User: How does this starting nanobody sit on its target, a plasmid stabilization system protein from Alphaproteobacteria?

Target: MNVNFTPQAIADLGEIHIRISQFDRNAADRVLSRIRQVIEIFESFPLLGREGGVEDTREFAISGLPYTIVYRILSPSDLDILTIVHQRKLYPPQED

Starting binder: QVQLVESGGGSVQPGESLRLSCQASGRVFFIPAMAWYRQAPGKQRELVARITFGGNTEYGDSAWGRFTISRDNTRNTVYLQMTSLNVEDTAVYYCNGDLRGAGSPGDGEDYWGRGTQVTVSS

Predicted starting complex, target first:
Amino acid sequence: MNVNFTPQAIADLGEIHIRISQFDRNAADRVLSRIRQVIEIFESFPLLGREGGVEDTREFAISGLPYTIVYRILSPSDLDILTIVHQRKLYPPQED
Amino acid sequence: QVQLVESGGGSVQPGESLRLSCQASGRVFFIPAMAWYRQAPGKQRELVARITFGGNTEYGDSAWGRFTISRDNTRNTVYLQMTSLNVEDTAVYYCNGDLRGAGSPGDGEDYWGRGTQVTVSS
């Protein structure tokens, strides 16, 4: 499976790194490495994420991090990483 | 599975400038940290500059104040702008990609280019 990144996904990764680096630069590097390792799994297991609510998207919540990878399988050989979102944005807290 | 290809090396006179670039290809995804190292004949390889995905930079003593590292995350490319070159800057310059963010060569999964020669002579 060929894994491609949209411009939005690249921007999201940069934003994640910048935000964490303000507090711990080494942690920011490790988080990006962890996200990379999870995405590598999709090369062999593209159906690992659950089906998303939008147009043939899939979602994978990263264990131990507050991030979800949103991706789309374009063909039998091609997969796009669409965005990497903080779980609070995906599931905003209820007012109660 | 990642290939790093350096370019922009060559021969220049003291005081001149060069810009090196290194493009990653193959199964790249994204590279958490990229760096330039150099090795002059008979010397150990030394860090020139390192840049993270978010743009944090670190410079070796030899580069301080004269060199600038930058990167284009969408092209998986890292650059080294070298100014005020002198004969002590003559070396092979190597591109490094650190996939685990370990901060040191060999501490994690990383990749190296074959190098580009920079020669400063009158």

Model: Every structure and binding outcome here is predicted, and none is measured. Numbering is sequential along each chain.

In the binder's CDR1 loop, Phe29 and Phe30 cover a largely hydrophobic target patch including Val3, Phe5 and Leu13, while binder Arg27 pairs with target Glu40 and Glu43. In CDR2, Phe53 rests against target Ile10, Leu13, Gly14 and Leu32. The CDR3 backbone hydrogen-bonds to target Ser33. This is our first template, the best design so far, against which each candidate is judged.

User: Does F29Y strengthen predicted binding?

Model: No, it weakens it. Binder Tyr29 gains a hydrogen bond to target Glu43 but leaves Arg36 and Ile39, and its neighbours lose their backbone hydrogen bonds to target Arg36. Accommodating the hydroxyl may displace the loop.

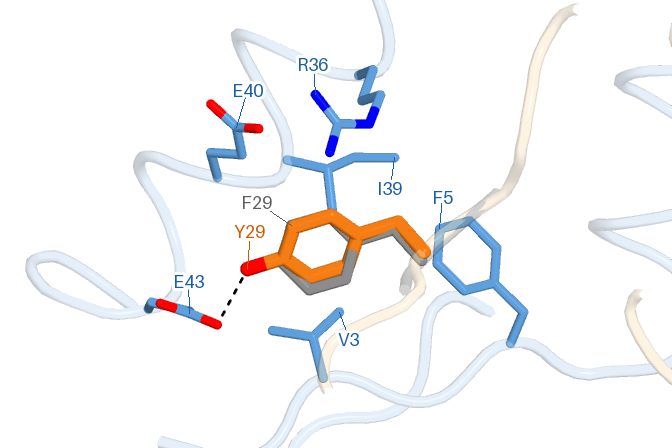
F29Y, with the old side chain gray, the new one orange, and target residues including Arg36 and Glu43 blue. Throughout, dashed lines are the polar contacts of just the one model drawn; the description keeps to bonds found in a majority of the models.

User: Is predicted binding diminished in the V28I candidate?

Model: Yes, greatly. Binder positions 28 and 30 lose their backbone hydrogen bonds to target Arg36. New salt bridges form elsewhere but apparently cannot compensate.

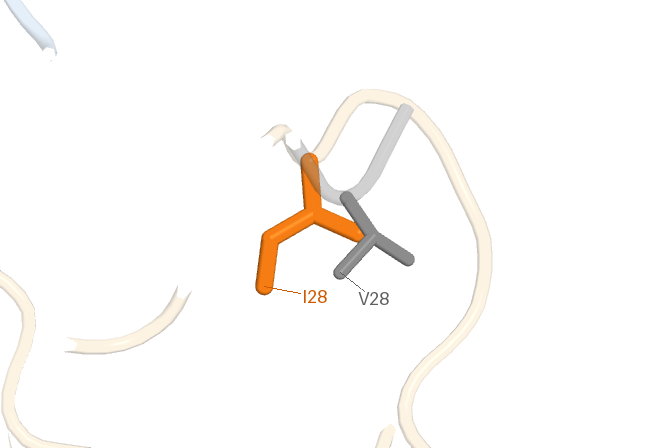
V28I, with no target residue near enough to draw.

User: What is the expected affinity change for F53L with G54E?

Model: A large decrease, with no reliable pose. Shrinking binder Phe53 may sacrifice hydrophobic packing, and glutamate adds bulk and charge beside it, but their effects cannot be separated.

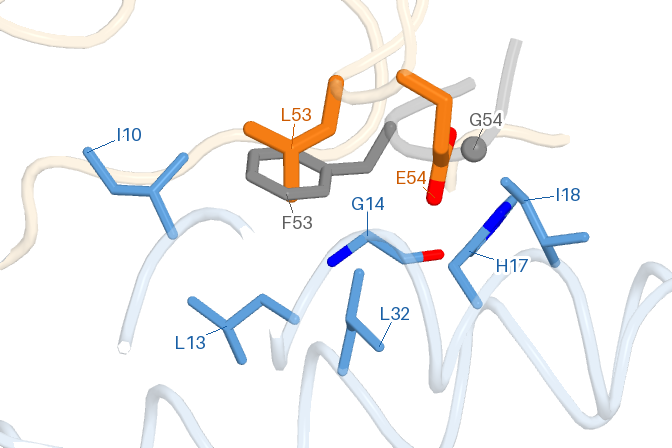
F53L and G54E, with target Ile10, Leu13 and His17.

User: Do R27Q and N56K strengthen predicted binding?

Model: No, it gets much weaker, and the binder's placement is uncertain. Neutral glutamine cannot keep the salt bridges to target Glu40 and Glu43, while lysine may be repelled by target Arg25.

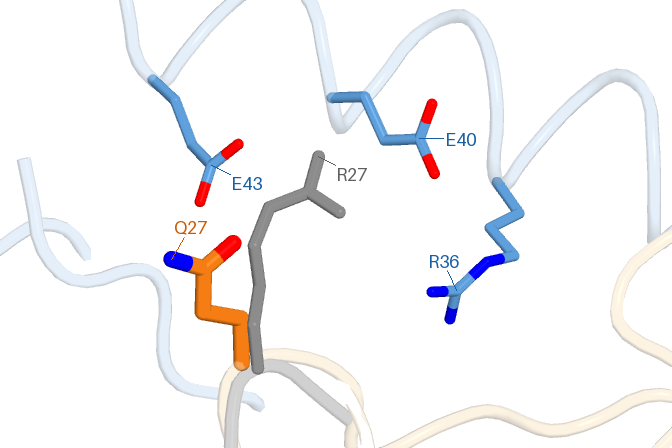
R27Q laid onto the template's pose, with target Arg36, Glu40 and Glu43.

User: Is modelled binding diminished with F53W and R100Q?

Model: Yes, sharply, and no dependable pose emerges. Tryptophan may be too large for the site of binder Phe53, though losing the arginine could also matter.

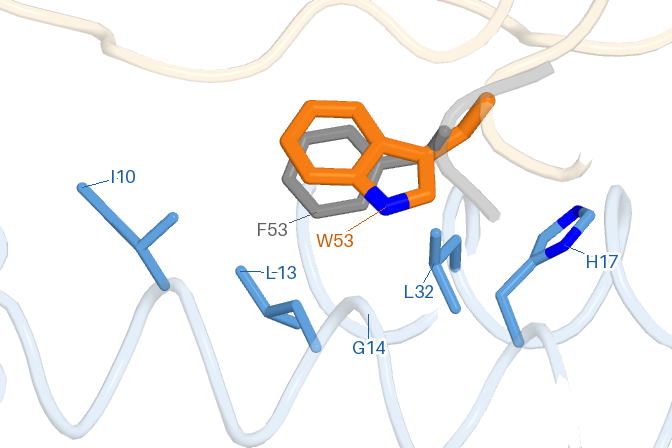
F53W, with target Ile10, Leu13 and Leu32.

User: What affinity change is expected for T52Y with G54Y?

Model: A large decrease. Both tyrosines touch target His17, and each adds a hydrogen bond. However, binder Val28 loses its bond to target Arg36, and binder Phe29 leaves target Phe5. Extra bulk in CDR2 may compromise how CDR1 sits.

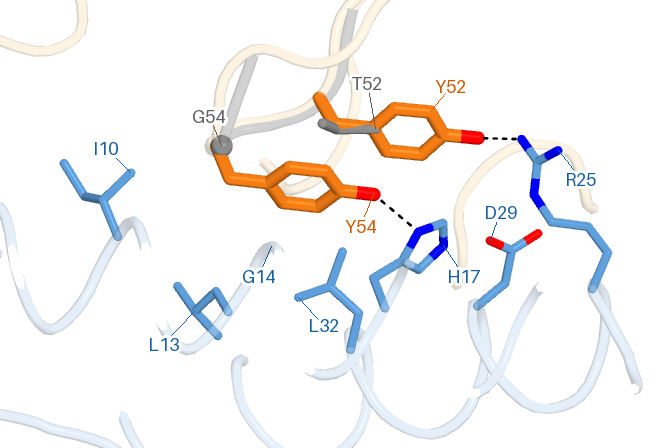
T52Y and G54Y, with the old binder laid onto the new pose beside target His17 and Arg25.

User: Does F29R strengthen binding in the predictions?

Model: No, binding gets far weaker, without a trustworthy pose. Although target Glu40 and Glu43 are nearby, charged arginine probably suits the hydrophobic patch of target Val3, Phe5 and Ile39 poorly.

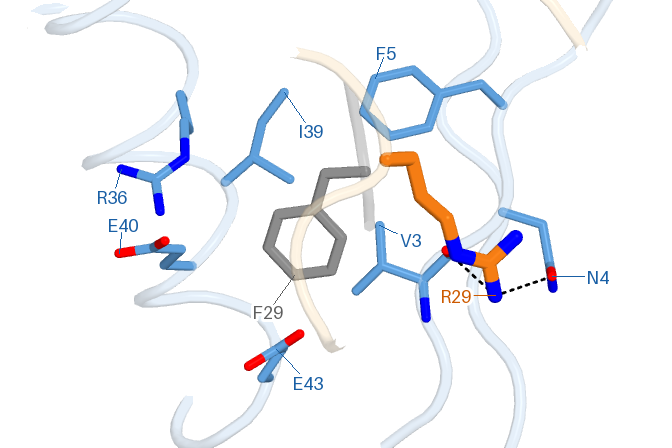
F29R, with target Val3, Phe5, Ile39 and Glu40.

User: Is predicted binding diminished with F53N and G54S?

Model: Yes, severely, and the pose is unresolved. Small, polar asparagine is probably a poor replacement for a ring lying against target Ile10, Leu13 and Leu32. Serine's share is unknown.

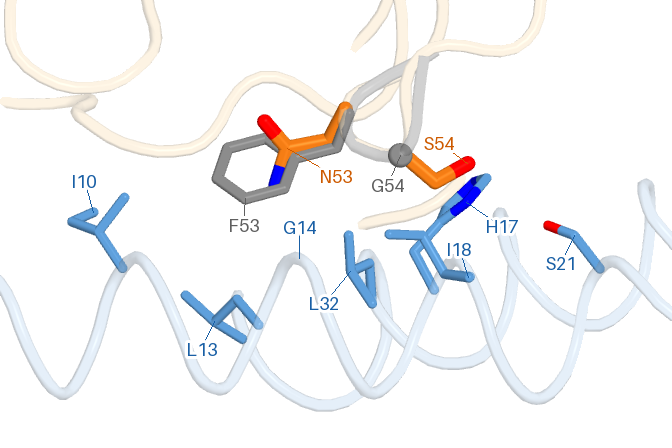
F53N and G54S laid onto the template's pose, with target Ile10, His17 and Leu32.

User: What is the expected affinity change for F30Q with E58Y?

Model: A steep decrease, with no convincing placement. In the template, Phe30 contacts target Phe5, Leu13, Leu32 and Arg36, whereas binder Glu58 has no steady partner. Losing the ring is thus the likelier cause, though it is not tested alone.

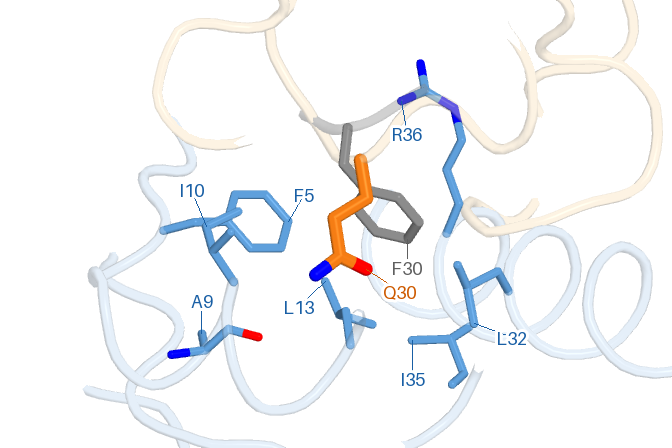
F30Q laid onto the template's pose, with target Phe5, Leu13 and Leu32.

User: Does A33I strengthen predicted binding?

Model: Yes, it does. Binder Ala33 has no lasting target contact, whereas isoleucine reaches target Asp29, plausibly filling unused space. This candidate becomes the template.

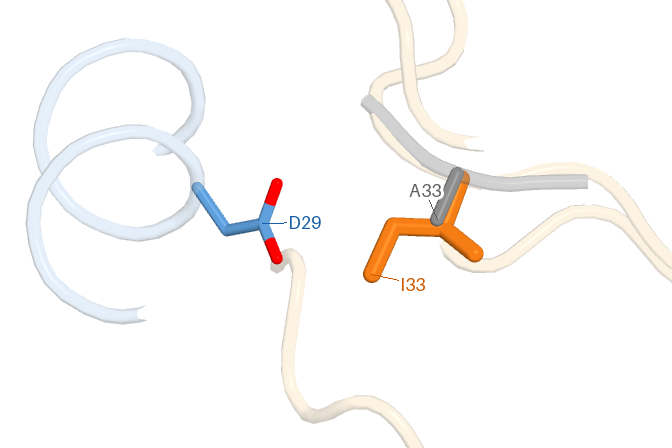
A33I, with target Asp29.

User: Is computed binding diminished with F29Y and R100L?

Model: Yes, greatly. Binder Tyr29 again hydrogen-bonds to target Glu43 and loses contact with Arg36. Binder Leu100 touches target Asp29 and Ser33, but the backbone hydrogen bond to Ser33 disappears. Both exchanges may hurt.

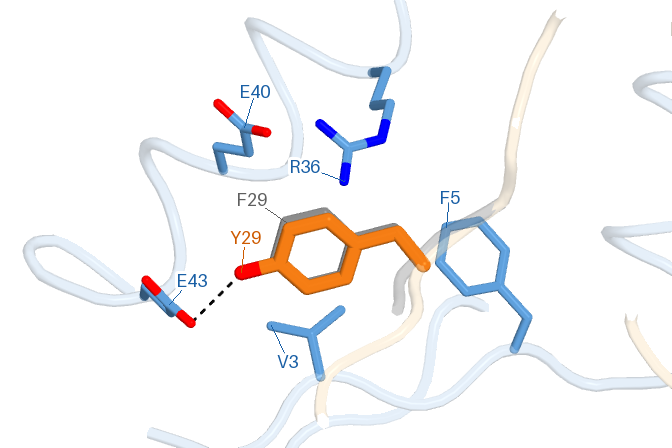
F29Y, with target Phe5, Arg36 and Glu43.

User: How is affinity expected to change with G54D and N56K?

Model: It falls sharply, and no pose is reliable. In this template, Gly54 hydrogen-bonds through its backbone to target His17, and binder Asn56 lies against target Arg25. Aspartate might disturb the first contact, and lysine might bring like charges together at the second.

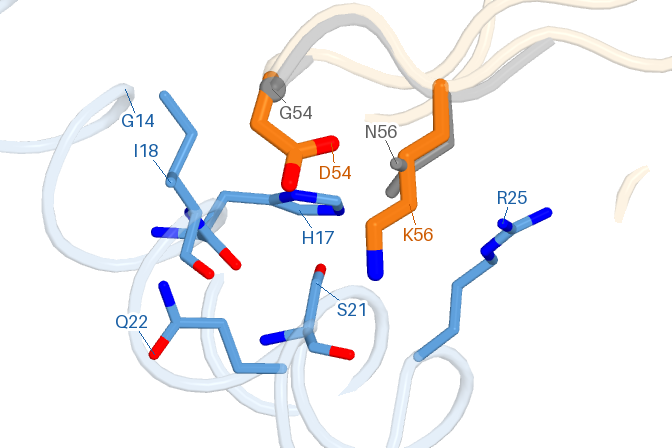
G54D and N56K laid onto the template's pose, with target His17, Ser21 and Arg25.

User: Does G101L strengthen modelled binding?

Model: No, it gets much weaker, leaving the pose uncertain. Binder Gly101 only grazes target Asp29 and Ser33, and there may be too little room for leucine.

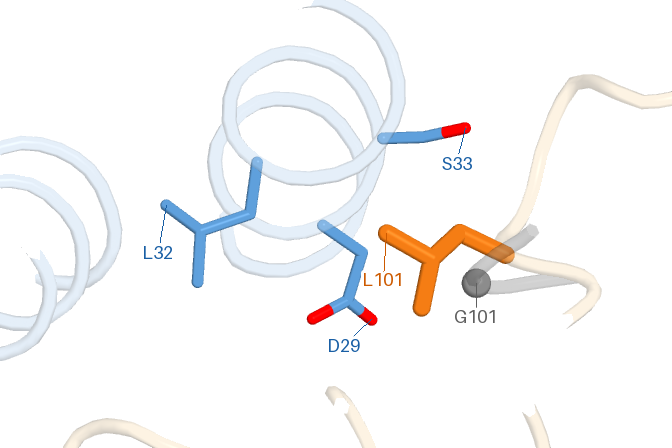
G101L, with target Asp29, Leu32 and Ser33.

User: Is predicted binding diminished with F29R and R100H?

Model: Yes, heavily, with no dependable placement. F29R alone is damaging in the earlier template, so charge on the hydrophobic patch may suffice to explain this. Histidine's effect is unclear.

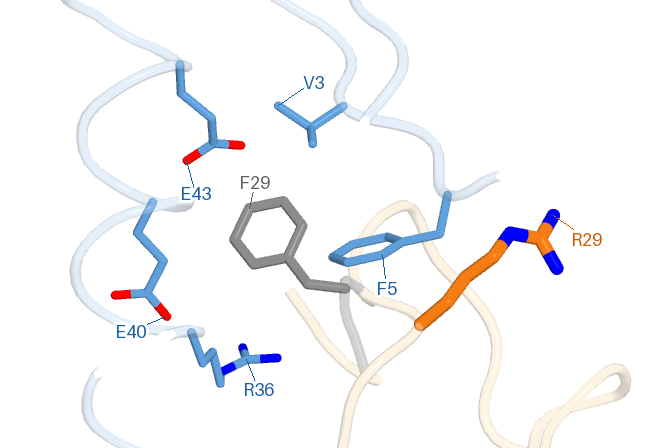
F29R laid onto the template's pose, with target Val3, Phe5 and Arg36.

User: What is the expected affinity change for T52S with N56D?

Model: An increase. Binder Ser52 keeps threonine's contact with target His17 and adds a hydrogen bond to it. Binder Asp56 trades a hydrogen bond to target Ser21 for a salt bridge with Arg25. Either polar match could explain the gain, and both substitutions join A33I in the template.

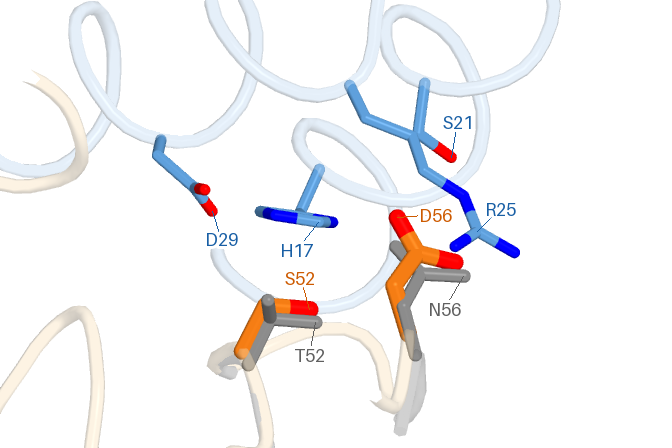
T52S and N56D, with target His17, Ser21 and Arg25.

User: Do F53Y and G54D strengthen predicted binding?

Model: No, it gets far weaker, and the pose cannot be trusted. Tyrosine may bury a hydroxyl in the nonpolar site of binder Phe53, while aspartate may crowd the target helix around Gly14 and His17.

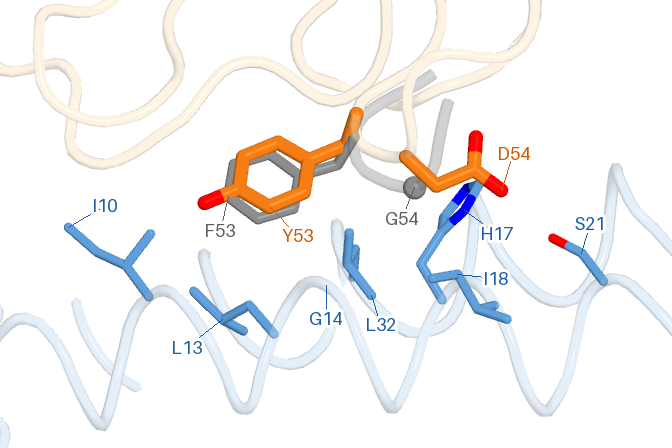
F53Y and G54D, with target Leu13, Gly14 and His17.

User: Is modelled binding diminished in the G101A candidate?

Model: No, it stays about the same. Alanine rests against target Asp29, which glycine only brushes. A methyl group seems to fit where leucine does not, but brings no clear benefit, so the template keeps Gly101.

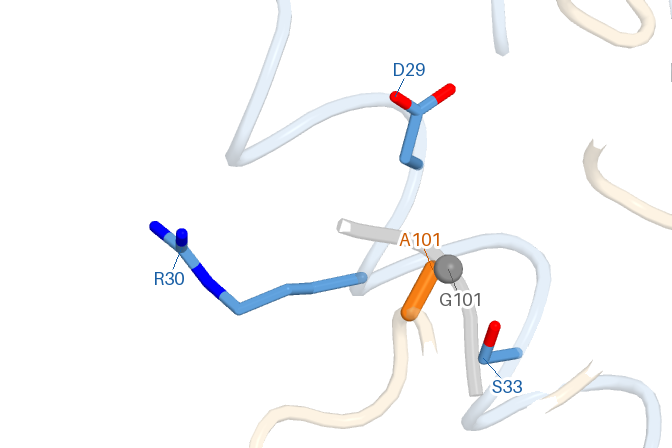
G101A, with target Asp29, Arg30 and Ser33.

User: What affinity change is expected for F29L with S52H?

Model: An increase. Binder Leu29 loses target Glu43 but retains the hydrophobic contacts. Binder His52 lies against target His17 and Arg25, hydrogen-bonding to Asp29 instead of His17. Binder Glu58 also gains a salt bridge with target Arg25. This wider polar network may help, though neither substitution is isolated. Both enter the template.

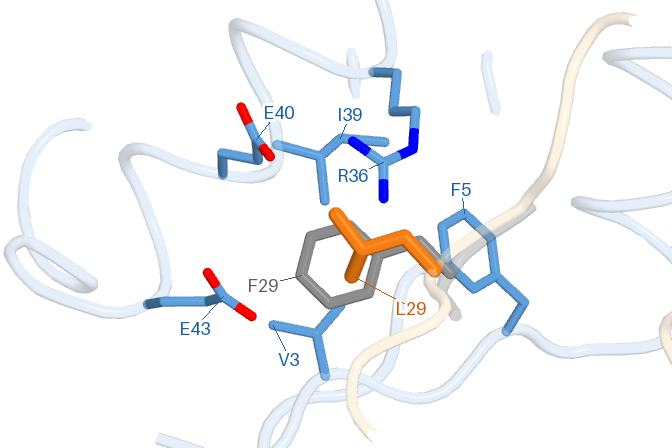
F29L, with target Val3, Phe5 and Ile39.

User: Do V28I and G54E strengthen predicted binding?

Model: No, it gets much weaker. Binder Ile28 keeps the backbone bond to target Arg36 but takes over target Val3 and Phe5 from binder Leu29, and binder Arg27 loses its salt bridge to target Glu40, suggesting a shifted loop. Binder Glu54 touches target His17 and Ile18 but lacks glycine's backbone hydrogen bond.

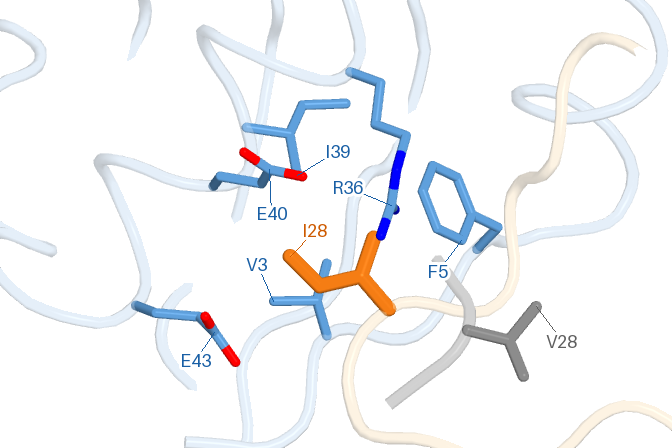
V28I, with target Val3, Phe5 and Arg36.

User: Which design is best overall, and what does this target want?

Model: The template carrying F29L, A33I, T52H and N56D is predicted to bind far better than the start, with a confidently modelled interface.

Final binder: QVQLVESGGGSVQPGESLRLSCQASGRVLFIPIMAWYRQAPGKQRELVARIHFGGDTEYGDSAWGRFTISRDNTRNTVYLQMTSLNVEDTAVYYCNGDLRGAGSPGDGEDYWGRGTQVTVSS

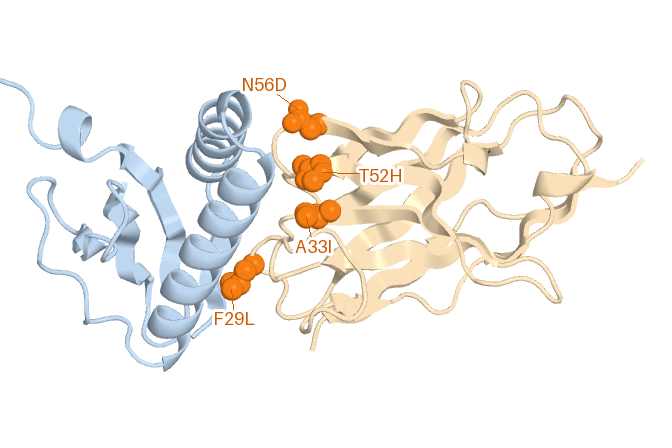
The whole final complex, with the target pale blue, the binder pale orange and side chains differing from the start as orange spheres.

The predictions favor a hydrophobic core of binder Leu29 or Phe29, Phe30 and Phe53, covering target Val3, Phe5, Ile10, Leu13 and Leu32. Around it they favor complementary charges: binder Arg27 facing target Glu40 and Glu43, and binder Asp56 and Glu58 facing target Arg25. Binder Ile33 and His52 reach target Asp29, through packing and a hydrogen bond respectively. The binder's backbone also holds target Arg36 from Val28 and Phe30, and target Ser33 from binder Arg100.

In the binder, the predictions disfavor tyrosine or arginine at 29, isoleucine at 28 and leucine at 101, where glycine or alanine fits. Every candidate replacing Phe30, Phe53 or Gly54, or introducing Lys56, fares far worse, although each carries two substitutions. New contacts appear to help only when the existing core stays seated.